# A nanobody against the helix and strand surface of a Clostridium DUF1659 protein

A lone phenylalanine stood out on this face of the DUF1659 domain-containing protein from Clostridium. It was the site's only aromatic residue, sitting on a strand beside a helix rich in aliphatic side chains.

Target sequence: MTESILTRISLEVEYKAGLDKEGKDVFKKQSFIGIKEDASDEALCIIGNSIGDVLDTQIYRVSKGLKYELINL

Starting nanobody: QLQLVESGGGLVQPGGSLRLSCEASGFISNIYATYWYRQAPGKQRELVAFILSSGTKMYADSVKGRFTISRDNAKNTVYLQMNSLRPEDTAIYYCAKLGSLDLDAPIYWGKGTPVTVSS

This is the structural model for those sequences.
């Protein structure tokens, strides 16, 4: 029997990180791991958007990432 | 009014360690998150770590395994333990606190503490 085990929850933010040498927008993603399962999606979204205020930049996307390990029992 | 003061910065050799403190004073209520971010000269701010009111801790990939965030509620202080320091960790380190989980959530800002990692 194969089971899926949640092994990691991450918060990922995508934001504007300046301009390249041709004047085009550069976007970066920053992932934060270690989120416990009890953090609500609403709280994570608010915290993710507040990161834009802390970084003084525009947040384009806030994402919650889930990683599962598949194991045979 | 809530005020944040960072301390513990300084000059350290590569491989060394520092512990930063973010001490809050004034009226303290409903702090939902404390952030550590840094800014090196000529670079954008980088979020380093944060801790939620639940105790959940999060780290940027660049510092995972080297930095540890922790909180002492009795002292209203959040710490950043920085181990195995590298020259690229050189920056001014700041704390910030999110005061509520509302659309108009206030953010409280620290003054910064400089960290230099150099031979």
């Amino acid at each position: 029997m194969t089971e899926s085990i949640l092994t990691r929850i991450s918060l990922e933010v995508e934001y504007k990180a300046g301009l390249d040498k041709e004047g085009k927008d550069v976007f970066k993603k920053q992932s934060f791991i270690g989120i416990k399962e009890d953090a609500s999606d609403e709280a994570l979204c608010i915290i993710g958007n507040s990161i834009g205020d802390v970084l003084d930049t525009q947040i384009y996307r806030v994402s919650k990432g889930l990683k599962y390990e598949l194991i045979n029992l | 009014q809530l005020q944040l003061v960072e301390s513990g910065g300084g000059l350290v050799q590569p491989g060394g360690s520092l512990r930063l403190s973010c001490e809050a004073s004034g009226f303290i209520s409903n702090i939902y998150a404390t952030y550590w971010y840094r800014q090196a000269p000529g670079k954008q701010r980088e979020l380093v770590a944060f801790i939620l009111s639940s105790g959940t801790k999060m780290y940027a990939d660049s510092v995972k395994g080297r930095f540890t965030i922790s909180r002492d509620n009795a002292k209203n202080t959040v710490y950043l333990q920085m181990n195995s320091l590298r020259p690229e960790d050189t920056a001014i380190y700041y704390c910030a606190k999110l005061g509520s989980l509302d659309l108009d959530a206030p953010i409280y800002w620290g003054k910064g503490t400089p960290v230099t990692v150099s031979s």

The structures here were modeled rather than measured, so every effect on binding is a prediction too. Numbering is sequential along each chain and follows no antibody scheme.

At the start, the binder's Leu47, Phe50 and Met58 surrounded that phenylalanine, target Phe32, while its Tyr35, Tyr37 and Trp109 gathered around Val54 on the target helix. Each step applied script-chosen mutations to the baseline, the best design up to that point.

## CDR2 along the target strand and loop

Step 1 combined L52I and S54D in CDR2. Leu52 had rested on target Ile47, and Ser54 had no stable partner. Against the baseline, the pair was predicted to leave binding about unchanged, and it was not kept. Ile52 still met target Ile47, and the backbone of Asp54 hydrogen-bonded to target Lys36. The new carboxylate lay near target Asp38, however, so repulsion may have offset the bond.

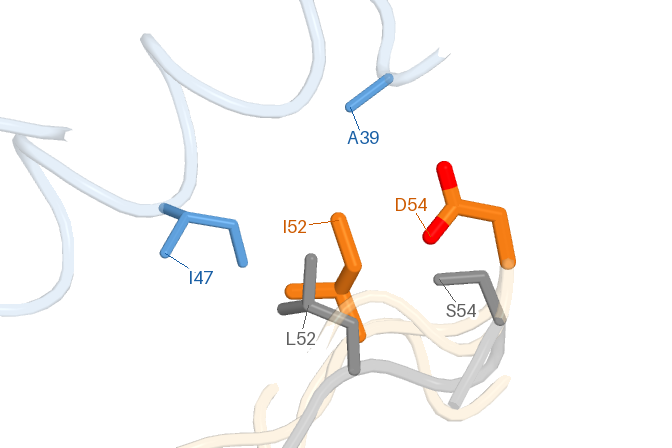
S54D and L52I near target Ala39 and Ile47, with old side chains gray, new ones orange and target residues blue. These views use one predicted model apiece and draw its polar contacts as dashes; the discussion ignores those that don't recur across predictions.

Step 2 paired S54D with M58L, also in CDR2. Ser54 had been unengaged, whereas Met58 had touched target Leu11, Phe32 and Ile35. Predicted affinity rose sharply, and this variant became the baseline. Leu58 lay against target Phe32, Gly34 and Ile35, Asp54 both bonded to and leaned on target Lys36, and binder Arg45 reached target Asp56. A branched, less flexible leucine may suit this shallow stretch, though neither mutation was tested alone.

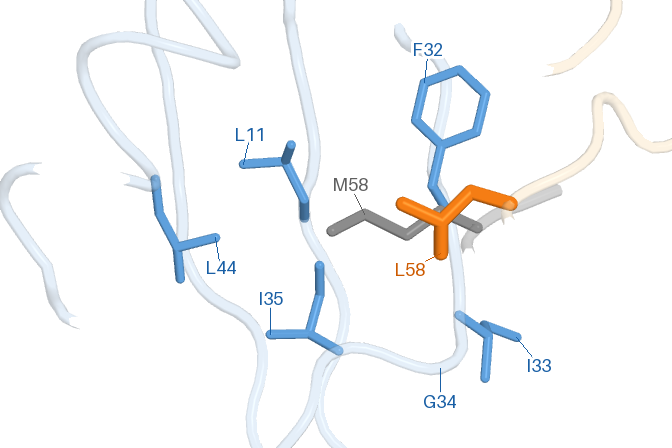
M58L among target Leu11, Phe32, Gly34 and Ile35.

## The helix face and its rim

Step 3 introduced Y35F in CDR1 with D54E. Tyr35 had hydrogen-bonded to target Ser50 and touched target Val54, while Asp54 had held target Lys36. In the prediction, this sequence bound far more loosely and was dropped. Phe35 kept the valine contact but had no hydroxyl to offer the helix, and Glu54 only grazed the lysine. Either lost hydrogen bond could have mattered.

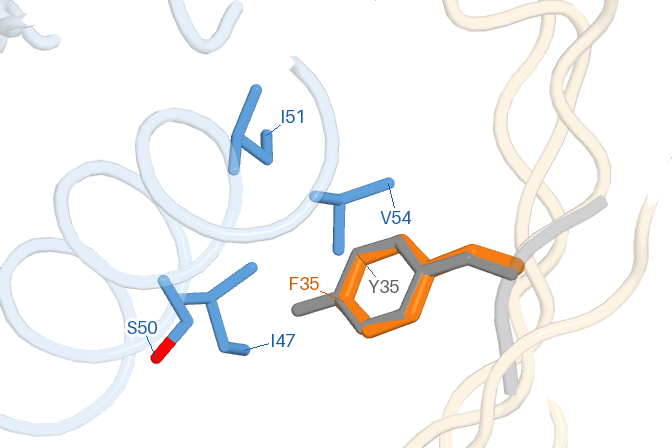
Y35F facing target Ile47, Ser50, Ile51 and Val54.

Step 4 made K57Q in CDR2 and L103P in CDR3, where neither original residue had a lasting target contact. The binder was now expected to bind more readily, and both mutations joined the baseline. Gln57 only brushed target Ile33, as Pro103 did target Ile46, so the contacts did not explain the gain. Proline restricts the backbone and might have steadied the loop.

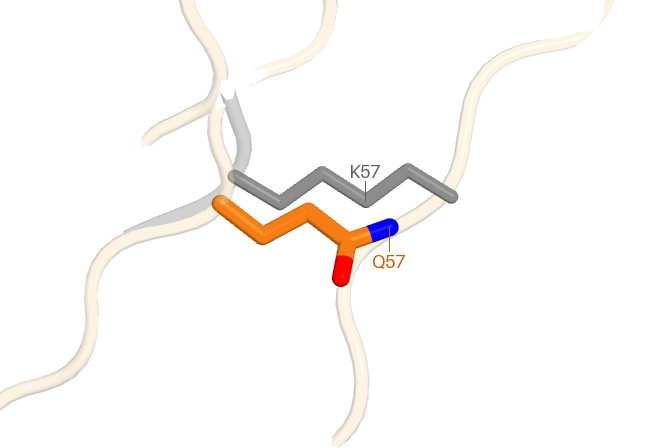
K57Q, with no target residue near enough to be drawn.

## The hydrophobic patch between strand and helix

Step 5 tried F50W with the reversion D54S. Phe50, in CDR2, had bridged target Phe32 and Ile51, and Asp54 had engaged target Lys36. With these mutations, recognition was predicted to deteriorate greatly, so the baseline stood. The variant could not be placed reliably on the target. An indole may be too bulky for the space between strand and helix, but the loss of the aspartate confounded that reading.

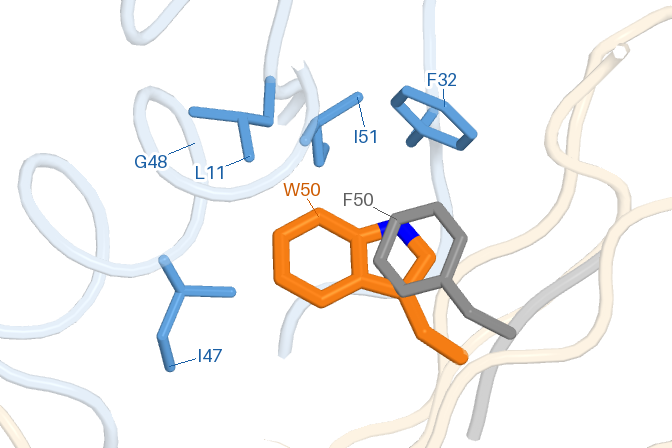
F50W with target Leu11, Phe32, Ile47 and Ile51.

Step 6 combined F50Y with A96I at the base of CDR3. Phe50 had sat on target Phe32 and Ile51, while Ala96 had scarcely reached target Val54. Built into the baseline, the mutations greatly loosened modeled binding and were discarded. No trustworthy arrangement of the complex emerged. Burying a hydroxyl among hydrocarbons could have been costly, as could crowding from the larger isoleucine.

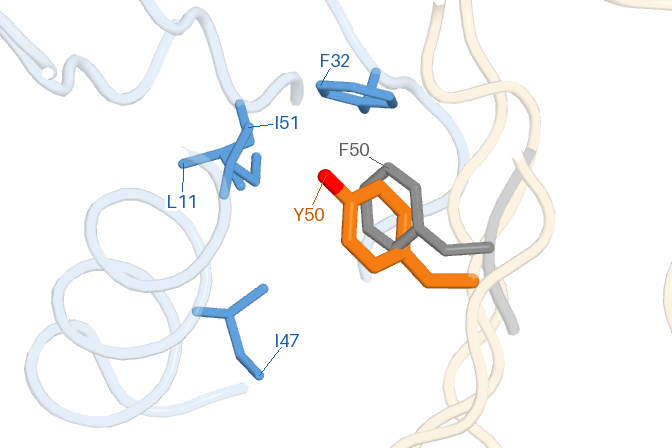
F50Y beside target Leu11, Phe32, Ile47 and Ile51.

## CDR3 along the helix

Step 7 changed CDR3 through L98G and L101Y. Leu98 had covered target Ile47 and Ser50, and Leu101 had covered target Ala43, Ile46 and Ile47. The result was predicted to be a much poorer binder than the baseline, which stayed. Gly98 hardly met target Ser50, and Tyr101 lay on target Glu42 and Ile46. Contacts elsewhere were both gained and lost. Removing two leucines probably spoiled the fit along the helix's hydrophobic face.

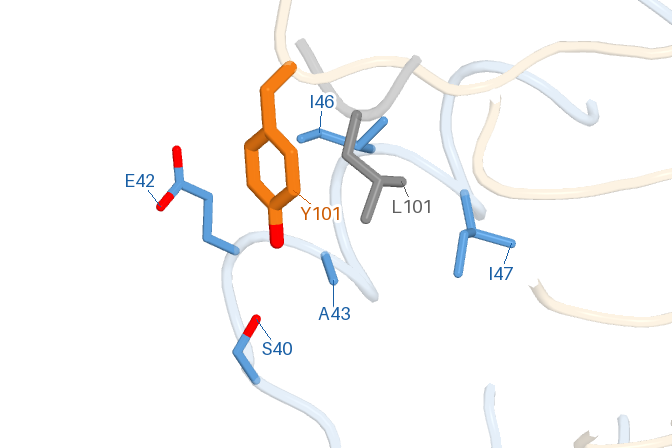
L101Y near target Glu42, Ala43, Ile46 and Ile47.

Step 8 put F50W together with L101R. Phe50 had contacted target Phe32 and Ile51, and Leu101 the patch at target Ala43, Ile46 and Ile47. Computed affinity fell steeply, and the variant was set aside. With no dependable model of the complex, I could only infer that a larger ring, a charge on a nonpolar patch, or both were responsible.

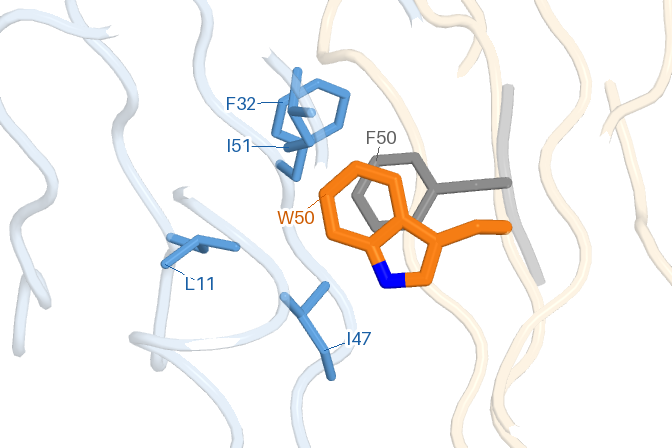
F50W shown against target Leu11, Phe32, Ile47 and Ile51.

Step 9 joined L101Y to I107T, also in CDR3. Leu101 had occupied that same helical patch, and Ile107 had leaned on target Asp53. This sequence was modeled as binding far less tightly and was not retained. Tyr101 kept only target Ile46, Thr107 barely reached target Asp53, and binder Arg45 left target Asp56. A flat ring may follow the helix less well than leucine, although the smaller threonine could share the blame.

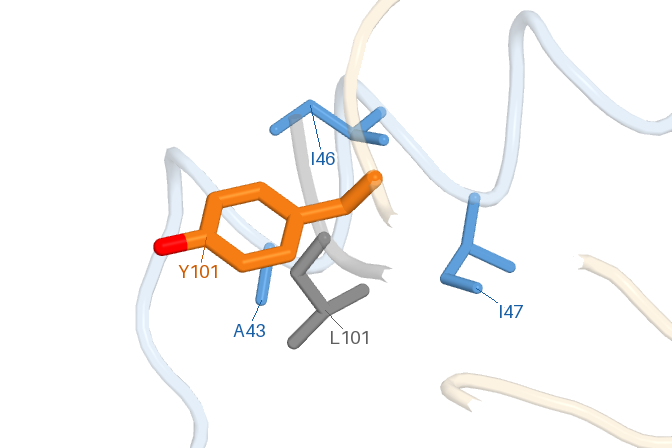
L101Y over target Ala43, Ile46 and Ile47.

## Hydrogen bonds to helix, strand and loop

Step 10 brought in Y35Q and D54E. In this baseline, Tyr35 had hydrogen-bonded to target Ser50 and the backbone of target Ile47 while touching target Val54. Asp54 had bonded to target Lys36. The binder was now expected to bind much less readily, and neither mutation was kept. Its position on the target was uncertain. Glutamine can form hydrogen bonds, but perhaps could not replace a rigid ring that both packs and positions a donor, and Glu54 may have added to the cost.

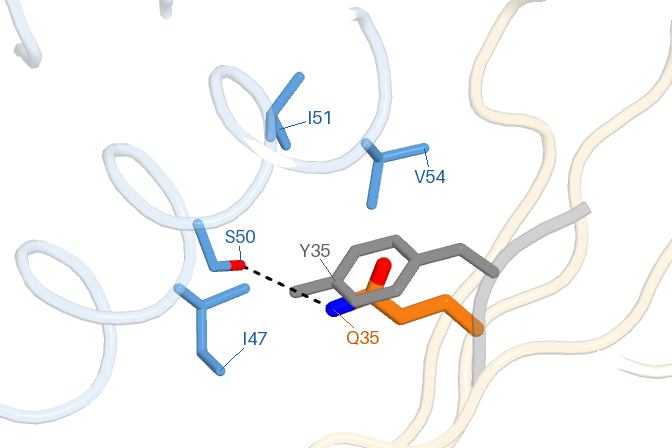
Y35Q near target Ile47, Ser50, Ile51 and Val54.

Step 11 tested Y59I in CDR2 and S100W in CDR3. The old residues had made only glancing contact with target Phe32 and Ile46, respectively. Recognition was predicted to worsen greatly, leaving the baseline in place. Ile59 formed a main-chain hydrogen bond with the backbone of target Ile33, but Trp100 found no steady partner. Binder Asp54 also lost its bond to target Lys36, and binder Leu58 left target Gly34, suggesting that CDR2 had shifted unfavorably.

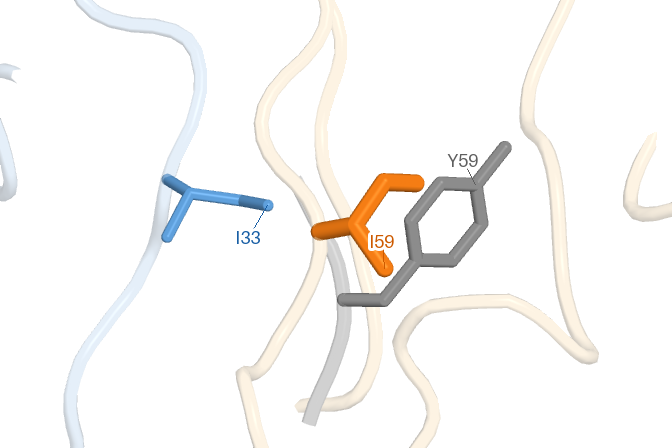
Y59I next to target Ile33.

Step 12 made D54G and, in CDR3, D102Y. Asp54 had engaged target Lys36, and Asp102 had skimmed target Ile46. Introduced into the baseline, the mutations weakened computed binding severely and were rejected. Gly54 had no stable contact, Tyr102 still only skimmed the isoleucine, and binder Leu58 lost target Gly34. Although the bond to the lysine had come from the backbone, a flexible glycine may have failed to hold that backbone in place.

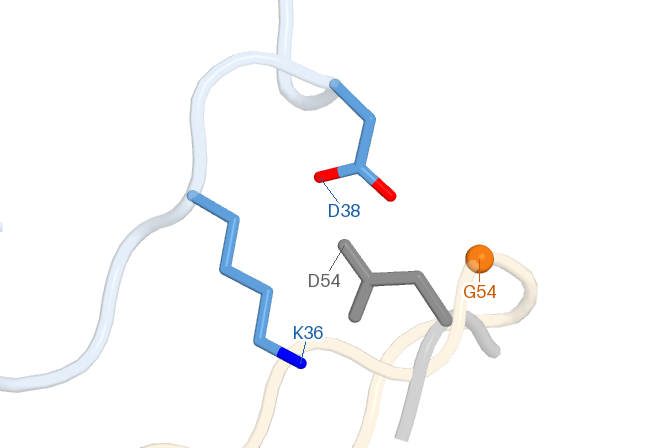
D54G with target Lys36 and Asp38.

## Side chains around target Phe32 and Ile51

Step 13 applied the reversions L58M and P103L. Leu58 had lain on target Phe32, Gly34 and Ile35, and Pro103 had brushed target Ile46. Together they were predicted to leave a far poorer binder, so leucine and proline stayed. Met58 touched target Phe32, Ile33 and Gly34, Leu103 had no lasting partner, and binder Asp54 lost its bond to target Lys36. A reseated CDR2 or a looser CDR3 could account for the drop.

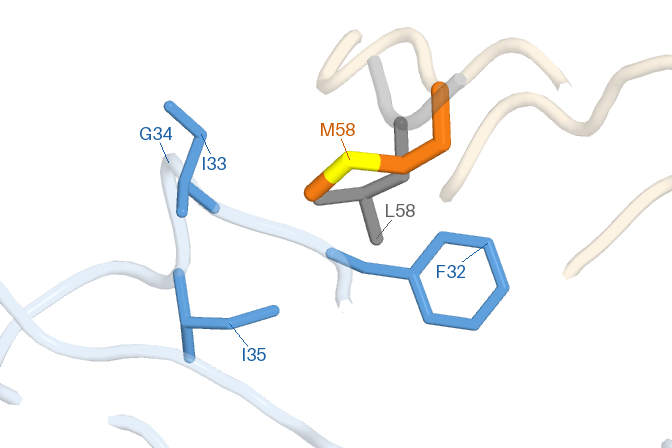
L58M along target Phe32, Ile33, Gly34 and Ile35.

Step 14 combined Y35M and D102M. Tyr35 had bonded to target Ile47 and Ser50 and touched target Val54, while Asp102 had grazed target Ile46. Predicted affinity fell a long way, and the baseline held. Met35 retained the valine contact without the hydrogen bonds, and Met102 remained marginal. Binder Phe50 gained contacts while framework Gln44 and Arg45 lost some. As with phenylalanine, hydrophobic packing alone seemed insufficient at binder position 35.

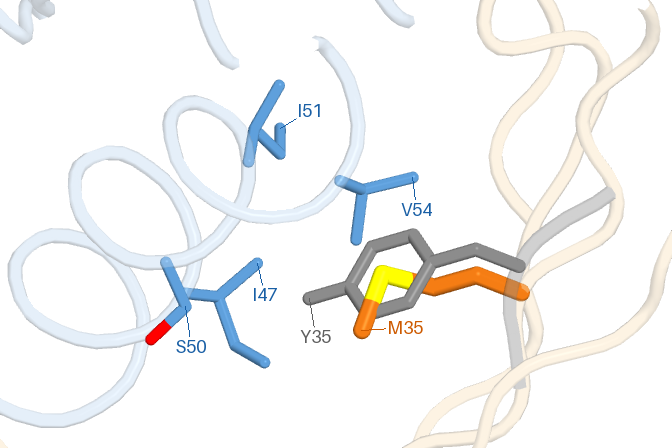
Y35M facing target Ile47, Ser50, Ile51 and Val54.

Step 15 introduced F50K and Y59T. Phe50 had spanned target Phe32 and Ile51, and Tyr59 had just reached target Phe32. The sequence was predicted to bind much more loosely and went no further. The models gave no convincing placement, but burying a lysine charge in this greasy patch would plausibly be expensive.

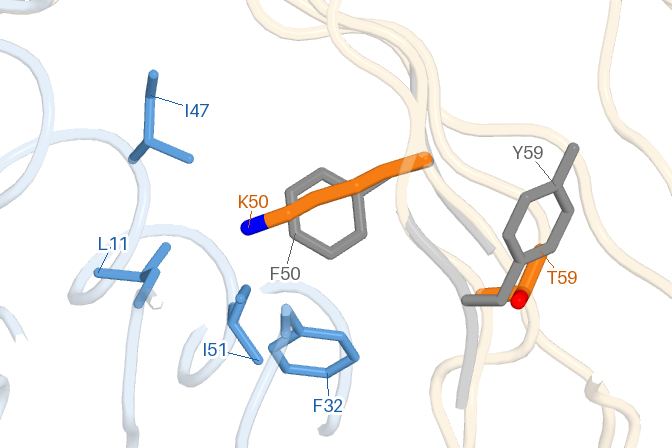
F50K and Y59T, with the variant laid onto the earlier design's pose, near target Leu11, Phe32, Ile47 and Ile51.

Step 16 paired I28T in CDR1 with L58M. Ile28 had made no steady contact, whereas Leu58 had covered target Phe32, Gly34 and Ile35. The binder was now expected to engage the target far less readily, and the pair was dropped. Thr28 was likewise unengaged, Met58 missed target Gly34, and binder Asp54 again lost its bond to target Lys36. Together with steps 2 and 13, this suggested a preference for leucine at 58, though an indirect effect of Thr28 remained possible.

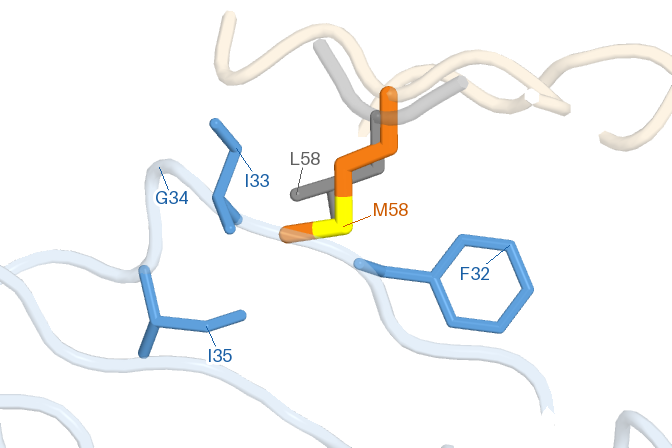
L58M beside target Phe32, Ile33, Gly34 and Ile35.

## The loops around target Ile47

Step 17 made Y35G and L101D. Tyr35 had engaged target Ile47, Ser50 and Val54, and Leu101 had rested on target Ala43, Ile46 and Ile47. Modeled recognition deteriorated drastically, and the baseline was retained. No reliable binding geometry remained to inspect. Glycine removed both ring and hydroxyl, and aspartate offered a charge to a nonpolar surface, so either could have been enough.

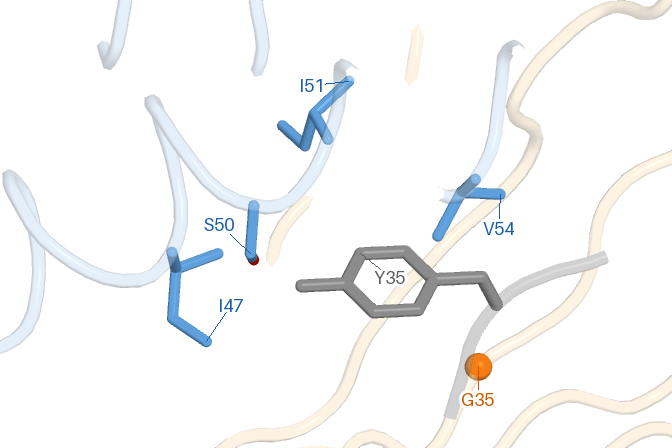
Y35G with target Ile47, Ser50, Ile51 and Val54.

Step 18 combined Y32I in CDR1 with L52I. Tyr32 had lacked a stable contact, and Leu52 had touched target Ile47. Built into the baseline, the mutations tightened predicted binding and were kept. Binder Ile32, Ala33 and Ile52 all met target Ile47, and binder Phe50 reached target Leu11. Binder Tyr35 gained target Ile51 and lost its bond to target Ser50, but kept the one to the helix backbone. Closer aliphatic packing around target Ile47 was the likely benefit, though neither mutation was isolated.

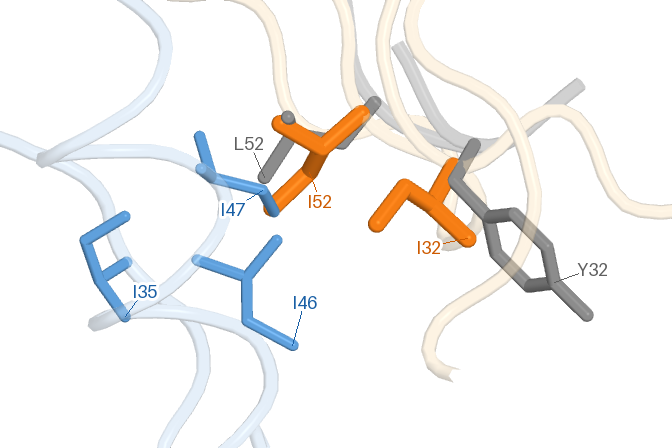
L52I and Y32I near target Ile35, Ile46 and Ile47.

## The interface as a whole

The best design came from step 18 and carried Y32I, L52I, S54D, K57Q, M58L and L103P. It was predicted to bind far better than the starting nanobody, with a confidently modeled interface.

Final sequence: QLQLVESGGGLVQPGGSLRLSCEASGFISNIIATYWYRQAPGKQRELVAFIISDGTQLYADSVKGRFTISRDNAKNTVYLQMNSLRPEDTAIYYCAKLGSLDPDAPIYWGKGTPVTVSS

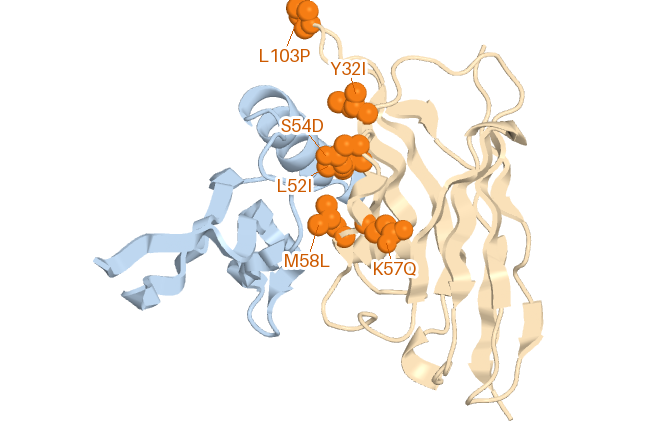
The whole final complex, with the target pale blue, the binder pale orange and side chains that differ from the start as orange spheres.

The predictions favored a closely fitted hydrophobic surface, although paired mutations made each single-position preference an inference. At the center, they favored binder Phe50 between target Phe32 and Ile51, and binder Tyr35 offering both a ring and a hydrogen bond to the helix. Around these, they favored branched aliphatic side chains: binder Leu58 over target Phe32, Gly34 and Ile35, binder Ile32 and Ile52 on target Ile47, and binder Leu98 and Leu101 along the helix. Framework Tyr37, Arg45, Leu47 and Trp109 covered the region of target Val54 and Leu55 but were never varied.

At the rim, the favored binder kept Ile107 on target Asp53 and Asp54 against target Lys36, despite a like charge nearby. Its Gln57 and Pro103 made little direct contact. The predictions went against variants that enlarged or added polarity to binder Phe50, replaced Tyr35, put a charge or ring at 101, shrank 98 or 107, or gave up Asp54 or Leu58 once they were in place.